The target is a C-type lysozyme inhibitor domain-containing protein from Sphingomonadales.

Target sequence: MRRSAPLALAAATLMLAACASTPARTGTSYDCDRGTRLVVNYLPNAAIVRVNGRQTMTLRSTPANMGQIYENKSGARLHRTGNSVTWNTALRSAPESCRVAMRPL

Starting nanobody sequence: EVQLVESGGGLVQAGGSLRLSCAASGFTFDDVFHGWYRQAPGKQRVVVASIFNREDFIYPDSVKGRFTISRDNAKNTVYLQMNSLKPEDTAVYYCAKLWPDDFEFILHWGQGTQVTVSS

Structure prediction before any mutation:
């Protein structure tokens, strides 16, 4: 009698997967010498900048001989050279020097 | 509680088109950024389209002119229109939303949808 019947089973299940993806903290934090704090998320051809935990803006990259320059039509500008960054806006056009900071918890 | 659900992936021949959708469910605040990312086997996940502030669209050169991101606020849905598809576009595509949180950004991901472009 050759009856091989595998029994399977059970297992079930499940669950619903949708395992939601875990959110990830991201961005590079900077402290600037006149008290501005920035968080920057660098993308190809752009940077997303959050200023003082309040205003968020997108800057497009533009050609630069040294480092990377990101700016928008409203006069905001971020210039990154290695670990150094300068920051200014149209209303505060004198650049601040900024350095990488520890991320706040 | 917030989930992002991608749909619209599948198999398509080179030169074809697909439209991906990313529907957000659960309660959401106004987001500052939506992006589509892709991850090909053995490679890092990279951004292929993004929209900020309803009007700022950002595309890497590899897809510029072929991919278009858009959004429908009434449906809380973001789309990626992919035209002139090439085999090198084969990847898992993820949508993402970026939330500001004090002095950080939090990037929330969907589960991904497979896109396969055959020769």

All structures and binding effects described here are computed, not measured.

## Variant 1: D102G

The binder's D102, in CDR3, hydrogen-bonds through its backbone to target R50. Under D102G, predicted binding is better. The bond survives, since it needs no side chain, though binder E104 stops resting against target R103. Glycine's flexibility may let the loop settle more easily. This variant becomes the baseline.

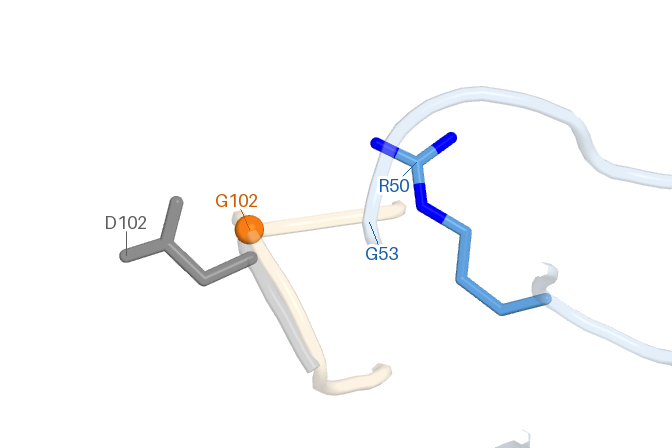
D102G near target R50 and G53, with the old side chain gray, the new one orange and target residues blue. In every panel, a dashed line is a polar contact in that particular model; a bond that most other predictions lack is treated as absent in the text.

## Variant 2: V32L, P100E

V32 in CDR1 grazes target T56, and P100 in CDR3 lies against target R50. Predicted binding with these edits worsens. L32 makes no lasting contact, while E100 forms a salt bridge to R50 and a hydrogen bond to T56. Binder D101 loses its bridge to target R25, so a loop rearrangement may offset those gains.

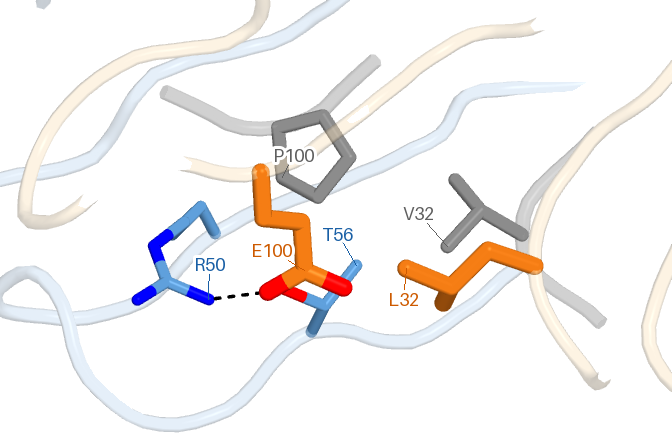
P100E and V32L with target R50 and T56.

## Variant 3: F57W

F57 in CDR2 only brushes target R60. Introduce F57W and you get no real shift in predicted binding. Tryptophan touches just as lightly, so its larger ring probably has little to work with.

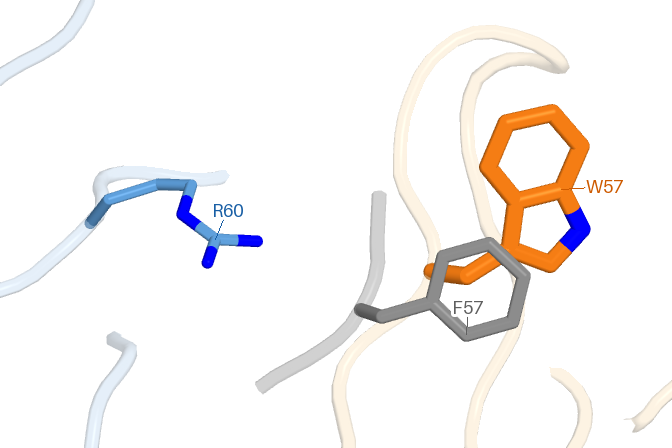
F57W beside target R60.

## Variant 4: F52S, I106S

F52 in CDR2 rests on target T58, and I106 in CDR3 on target P23. Under these edits, modelled binding is essentially unaffected. Both serines largely let go, and the D101 salt bridge disappears. New packing may compensate: binder D31, D56 and E104 meet target T56, T58 and R103, respectively.

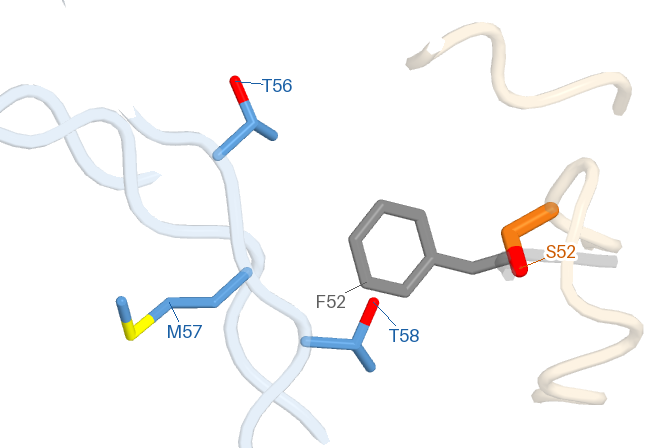
F52S with target T56, M57 and T58.

## Variant 5: I58F

I58 in CDR2 sits against target A46. Computed binding with I58F holds. The ring meets target P44 and N45 instead, apparently an even trade.

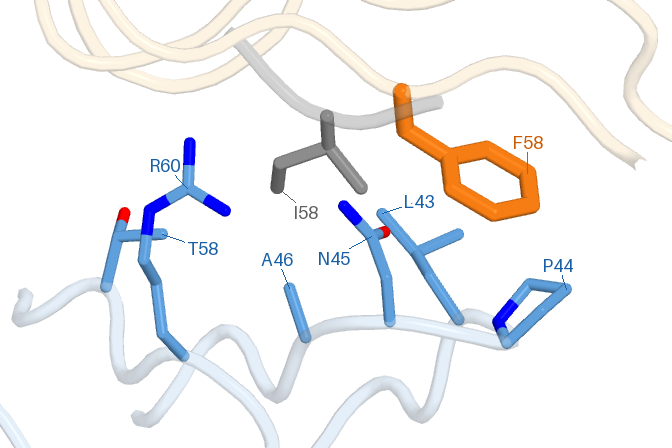
I58F near target P44, N45 and A46.

## Variant 6: F52Y, I58L, F103V, F105Y

Binder F52 and I58 touch target T58 and A46. In CDR3, F103 lies on target R37, N52 and G53, while F105 covers target V39, I48, V49, R50 and T56 and pairs backbones with T26. Introduce all four edits and you get a steep decline in predicted binding. The binder cannot be placed reliably. A hydroxyl at 105 may suit that largely hydrophobic patch poorly, but no edit is isolated.

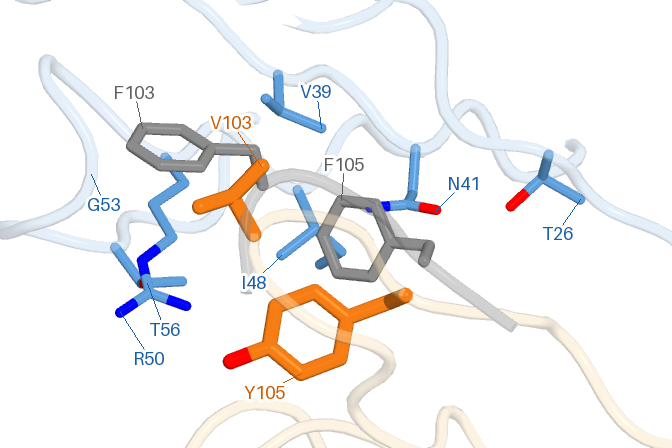
F105Y and F103V near target V39, I48, R50 and G53.

## Variant 7: I58P, Y59G

Binder I58 contacts target A46, and its neighbor Y59 skims target N45. Under these edits, expected binding is about the same. Both new residues touch only faintly, but binder E55 gains a salt bridge and D56 a backbone hydrogen bond to target R60, perhaps balancing the lost packing.

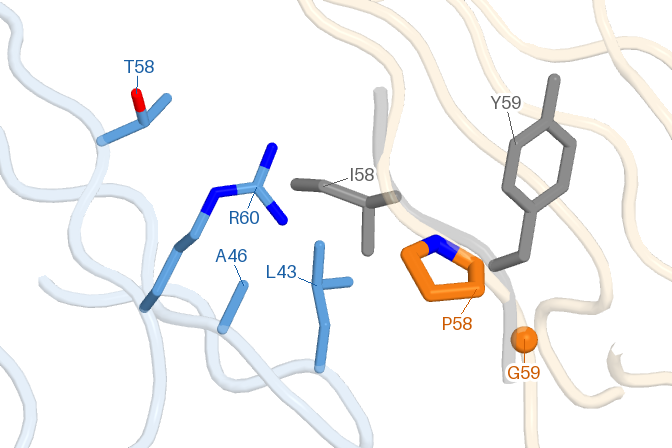
I58P and Y59G near target A46, T58 and R60.

## Variant 8: F33Y, I58L, P100R, L107Y

F33 in CDR1 leans on target L43 and I48. Binder I58 and P100 meet target A46 and R50, and L107 in CDR3 pairs backbones with target A24. Predicted binding with these edits worsens sharply. No dependable arrangement emerges. Placing arginine near R50 could cause repulsion, though any of the edits may contribute.

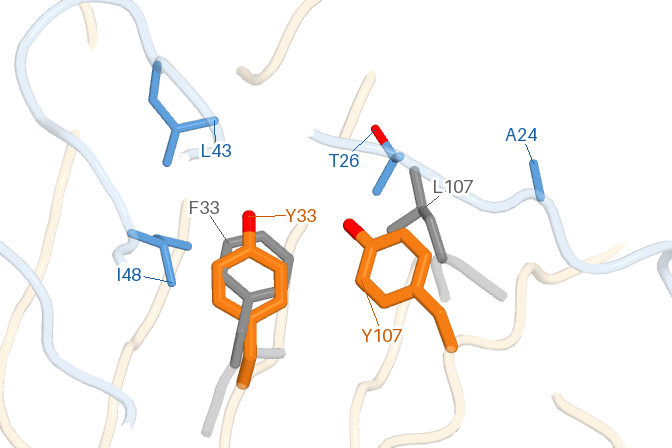
L107Y and F33Y overlaid on the baseline pose, with target A24, T26, L43 and I48.

## Variant 9: F103Q

The binder's F103 spans target R37, N52 and G53. Introduce F103Q and what you get is a decline in computed binding. Glutamine keeps only G53. In this otherwise unchanged loop, a long polar side chain probably gives up packing with nothing in return.

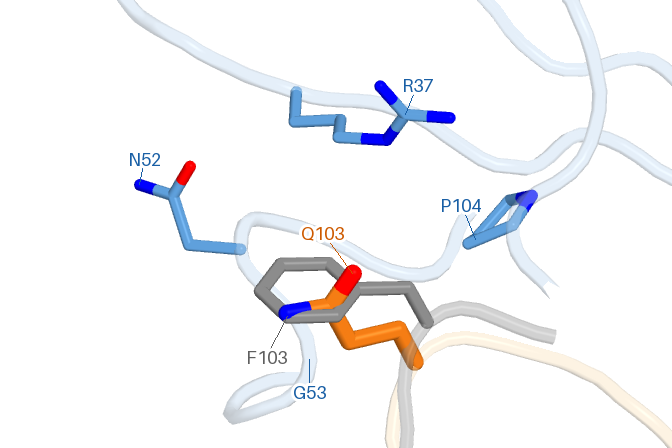
F103Q with target R37, N52, G53 and P104.

## Variant 10: F52I, G102S

Binder F52 touches target T58, and the G102 backbone bonds to target R50. Under this pair, predicted binding is worse. Both contacts persist, I52 adds target I48 and binder Q111 reaches target A20, but the D101 salt bridge goes. Variant 4 tolerates that loss, so giving up glycine's flexibility may matter more.

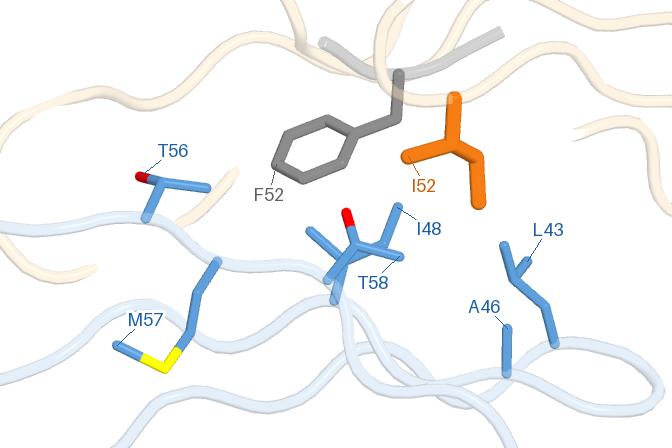
F52I near target I48 and T58.

## Variant 11: P100I, F103Q, E104Y, F105Y

In CDR3, P100 meets target R50, F103 sits by target G53, E104 forms a salt bridge with target R25, and F105 covers the patch around target V39 and I48. Modelled binding with these edits worsens greatly. The complex is too uncertain to read contacts from. F103Q is already unfavorable alone, and removing the acid plausibly adds to the cost.

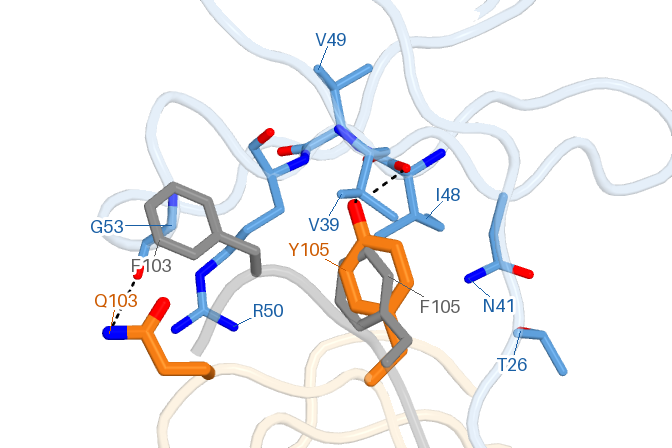
F105Y and F103Q near target V39, I48, R50 and G53.

## Variant 12: N53P, E104D

N53 in CDR2 has no stable target contact, while binder E104 pairs with target R25. Introduce both edits and you get an improvement in predicted binding. D104 bridges both R25 and R103 of the target and touches V39, suggesting that the shorter acid fits better between the arginines. P53 stays off the target but may shape CDR2, where F52 gains target I48 and I58 gains target R60. Both edits join the baseline.

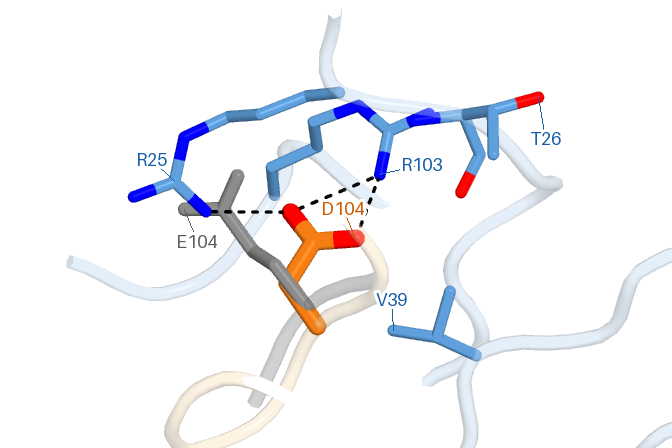
E104D with target R25, V39 and R103.

## Variant 13: F33M, F52W, F103V, D104W

Binder F33 and F52 share target I48, with F52 also on L43 and T58. Binder F103 spans target R37, N52 and G53, and D104 holds the two arginines. Under these edits, computed binding is far worse. M33 disengages, W52 loses T58 and V103 keeps only G53. W104 packs broadly but cannot form salt bridges, so its bulk probably fails to repay these losses.

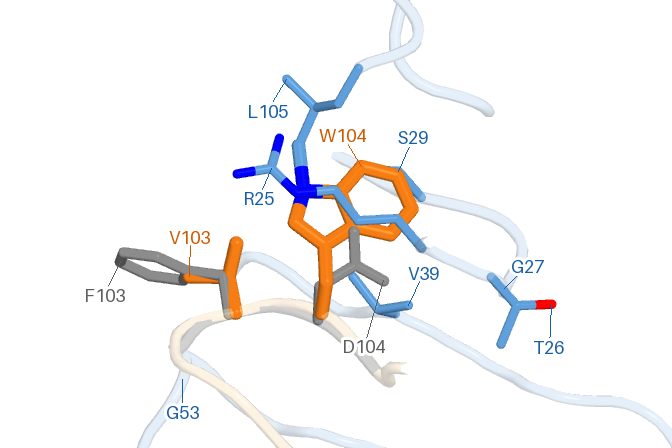
D104W and F103V near target R25, V39 and G53.

## Variant 14: I58Q, Y59L

Binder I58 rests on target A46 and R60, and the Y59 backbone bonds to target N45. Expected binding with these edits holds. Q58 shifts to N45, which L59 merely grazes. This stretch of CDR2 again seems forgiving.

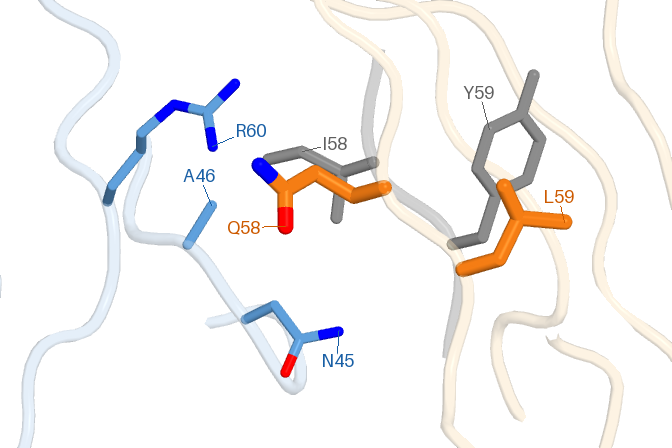
I58Q and Y59L with target N45, A46 and R60.

## Variant 15: F52I, R54D, F103G, F105L

In CDR2, F52 contacts target L43, I48 and T58, while R54 has no steady partner. Binder F103 lies by target G53, and F105 covers the hydrophobic patch. Introduce these four edits and the prediction is an improvement in binding.

I52 keeps only T58, D54 stays unengaged and G103 hardly touches the target. L105 retains target V39, I48 and R50 and the backbone bond to T26. Elsewhere, binder I58, W99 and I106 gain target P44, P23 and A24, respectively. Smaller side chains may let the binder seat better, and added negative charge may suit this arginine-rich surface. Credit belongs to the set, which becomes the baseline.

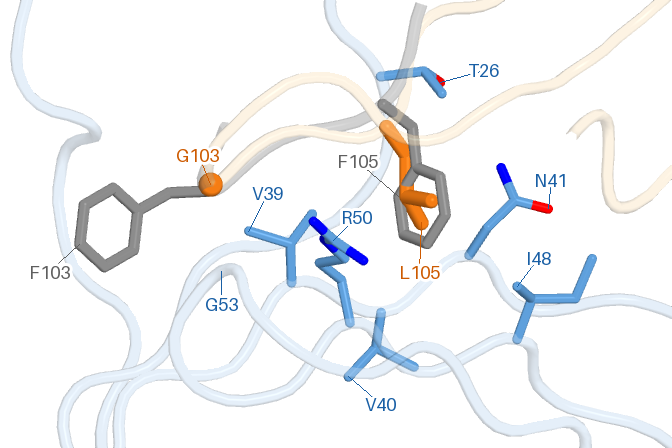
F105L and F103G near target V39, I48, R50 and G53.

## Variant 16: D104Y, H108F

Binder D104 bridges target R25 and R103. H108 in CDR3 lies along target S21, T22 and P23, hydrogen-bonding to the S21 backbone. Under these edits, predicted binding is much worse. Y104 touches target R25 and L105 without salt bridges, and F108 keeps only P23. The lost polar interactions are the likely cause.

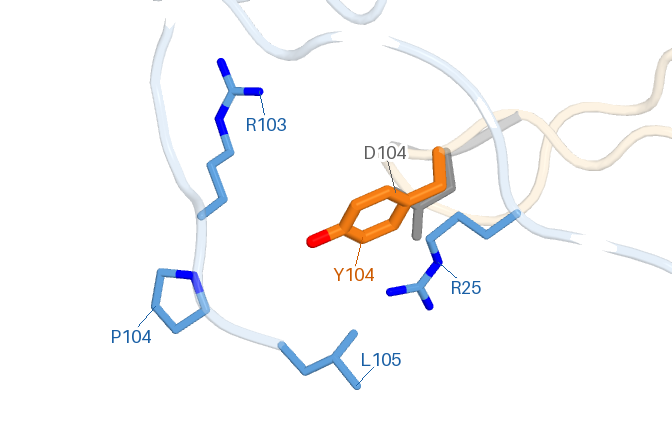
D104Y with target R25, R103 and L105.

## Variant 17: D104R, L105D

Binder D104 pairs with the same arginines, and binder L105 sits on target V39, I48 and R50. Computed binding with these edits worsens drastically. No trustworthy placement results. R104 would probably face like charges, and D105 would put a charge against hydrophobic side chains.

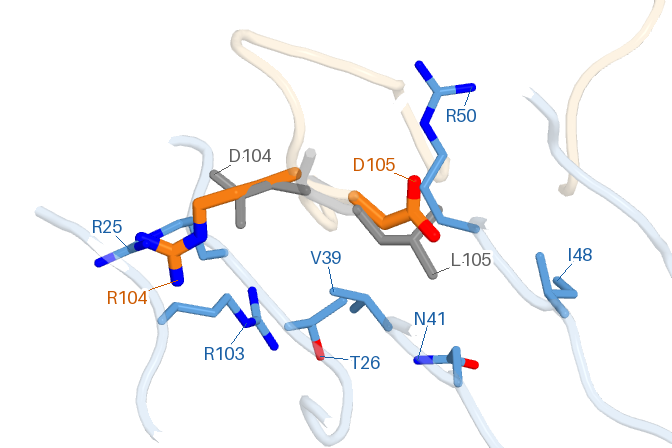
L105D and D104R overlaid on the baseline pose, near target R25, V39, I48 and R103.

## What the predictions favor

The best design is variant 15, carrying F52I, N53P, R54D, D102G, F103G, E104D and F105L. Its predicted binding is far better than the starting nanobody's, with moderate confidence in the modelled interface.

Final sequence: EVQLVESGGGLVQAGGSLRLSCAASGFTFDDVFHGWYRQAPGKQRVVVASIIPDEDFIYPDSVKGRFTISRDNAKNTVYLQMNSLKPEDTAVYYCAKLWPDGGDLILHWGQGTQVTVSS

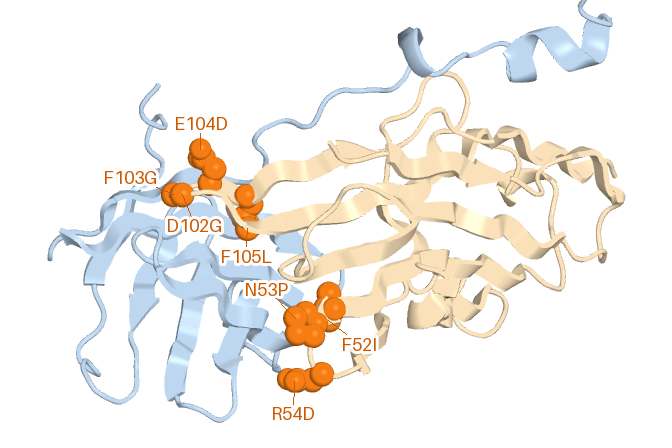
The final complex, with the target pale blue, the binder pale orange and side chains changed from the start as orange spheres.

The predictions favor an interface led by the binder's CDR3. Position 104 wants an acid, with aspartate reaching target R25 and R103. Position 105 wants a hydrophobic side chain, leucine or phenylalanine, over target V39 and I48. Backbone bonds from binder 105 and 107 hold target T26 and A24, and H108 adds a bond to target S21. Glycine is preferred at binder 102, the only gain traced to a single edit. At 103, phenylalanine beats glutamine, while glycine works within the final combination.

Outside CDR3, binder F33 supplies hydrophobic cover for target L43 and I48, and positions 57 to 59 accept varied side chains. The predictions argue against replacing the acid at 104 with an aromatic or basic residue, putting tyrosine or aspartate at 105, or removing the H108 hydrogen bond, although each warning rests on variants with several edits.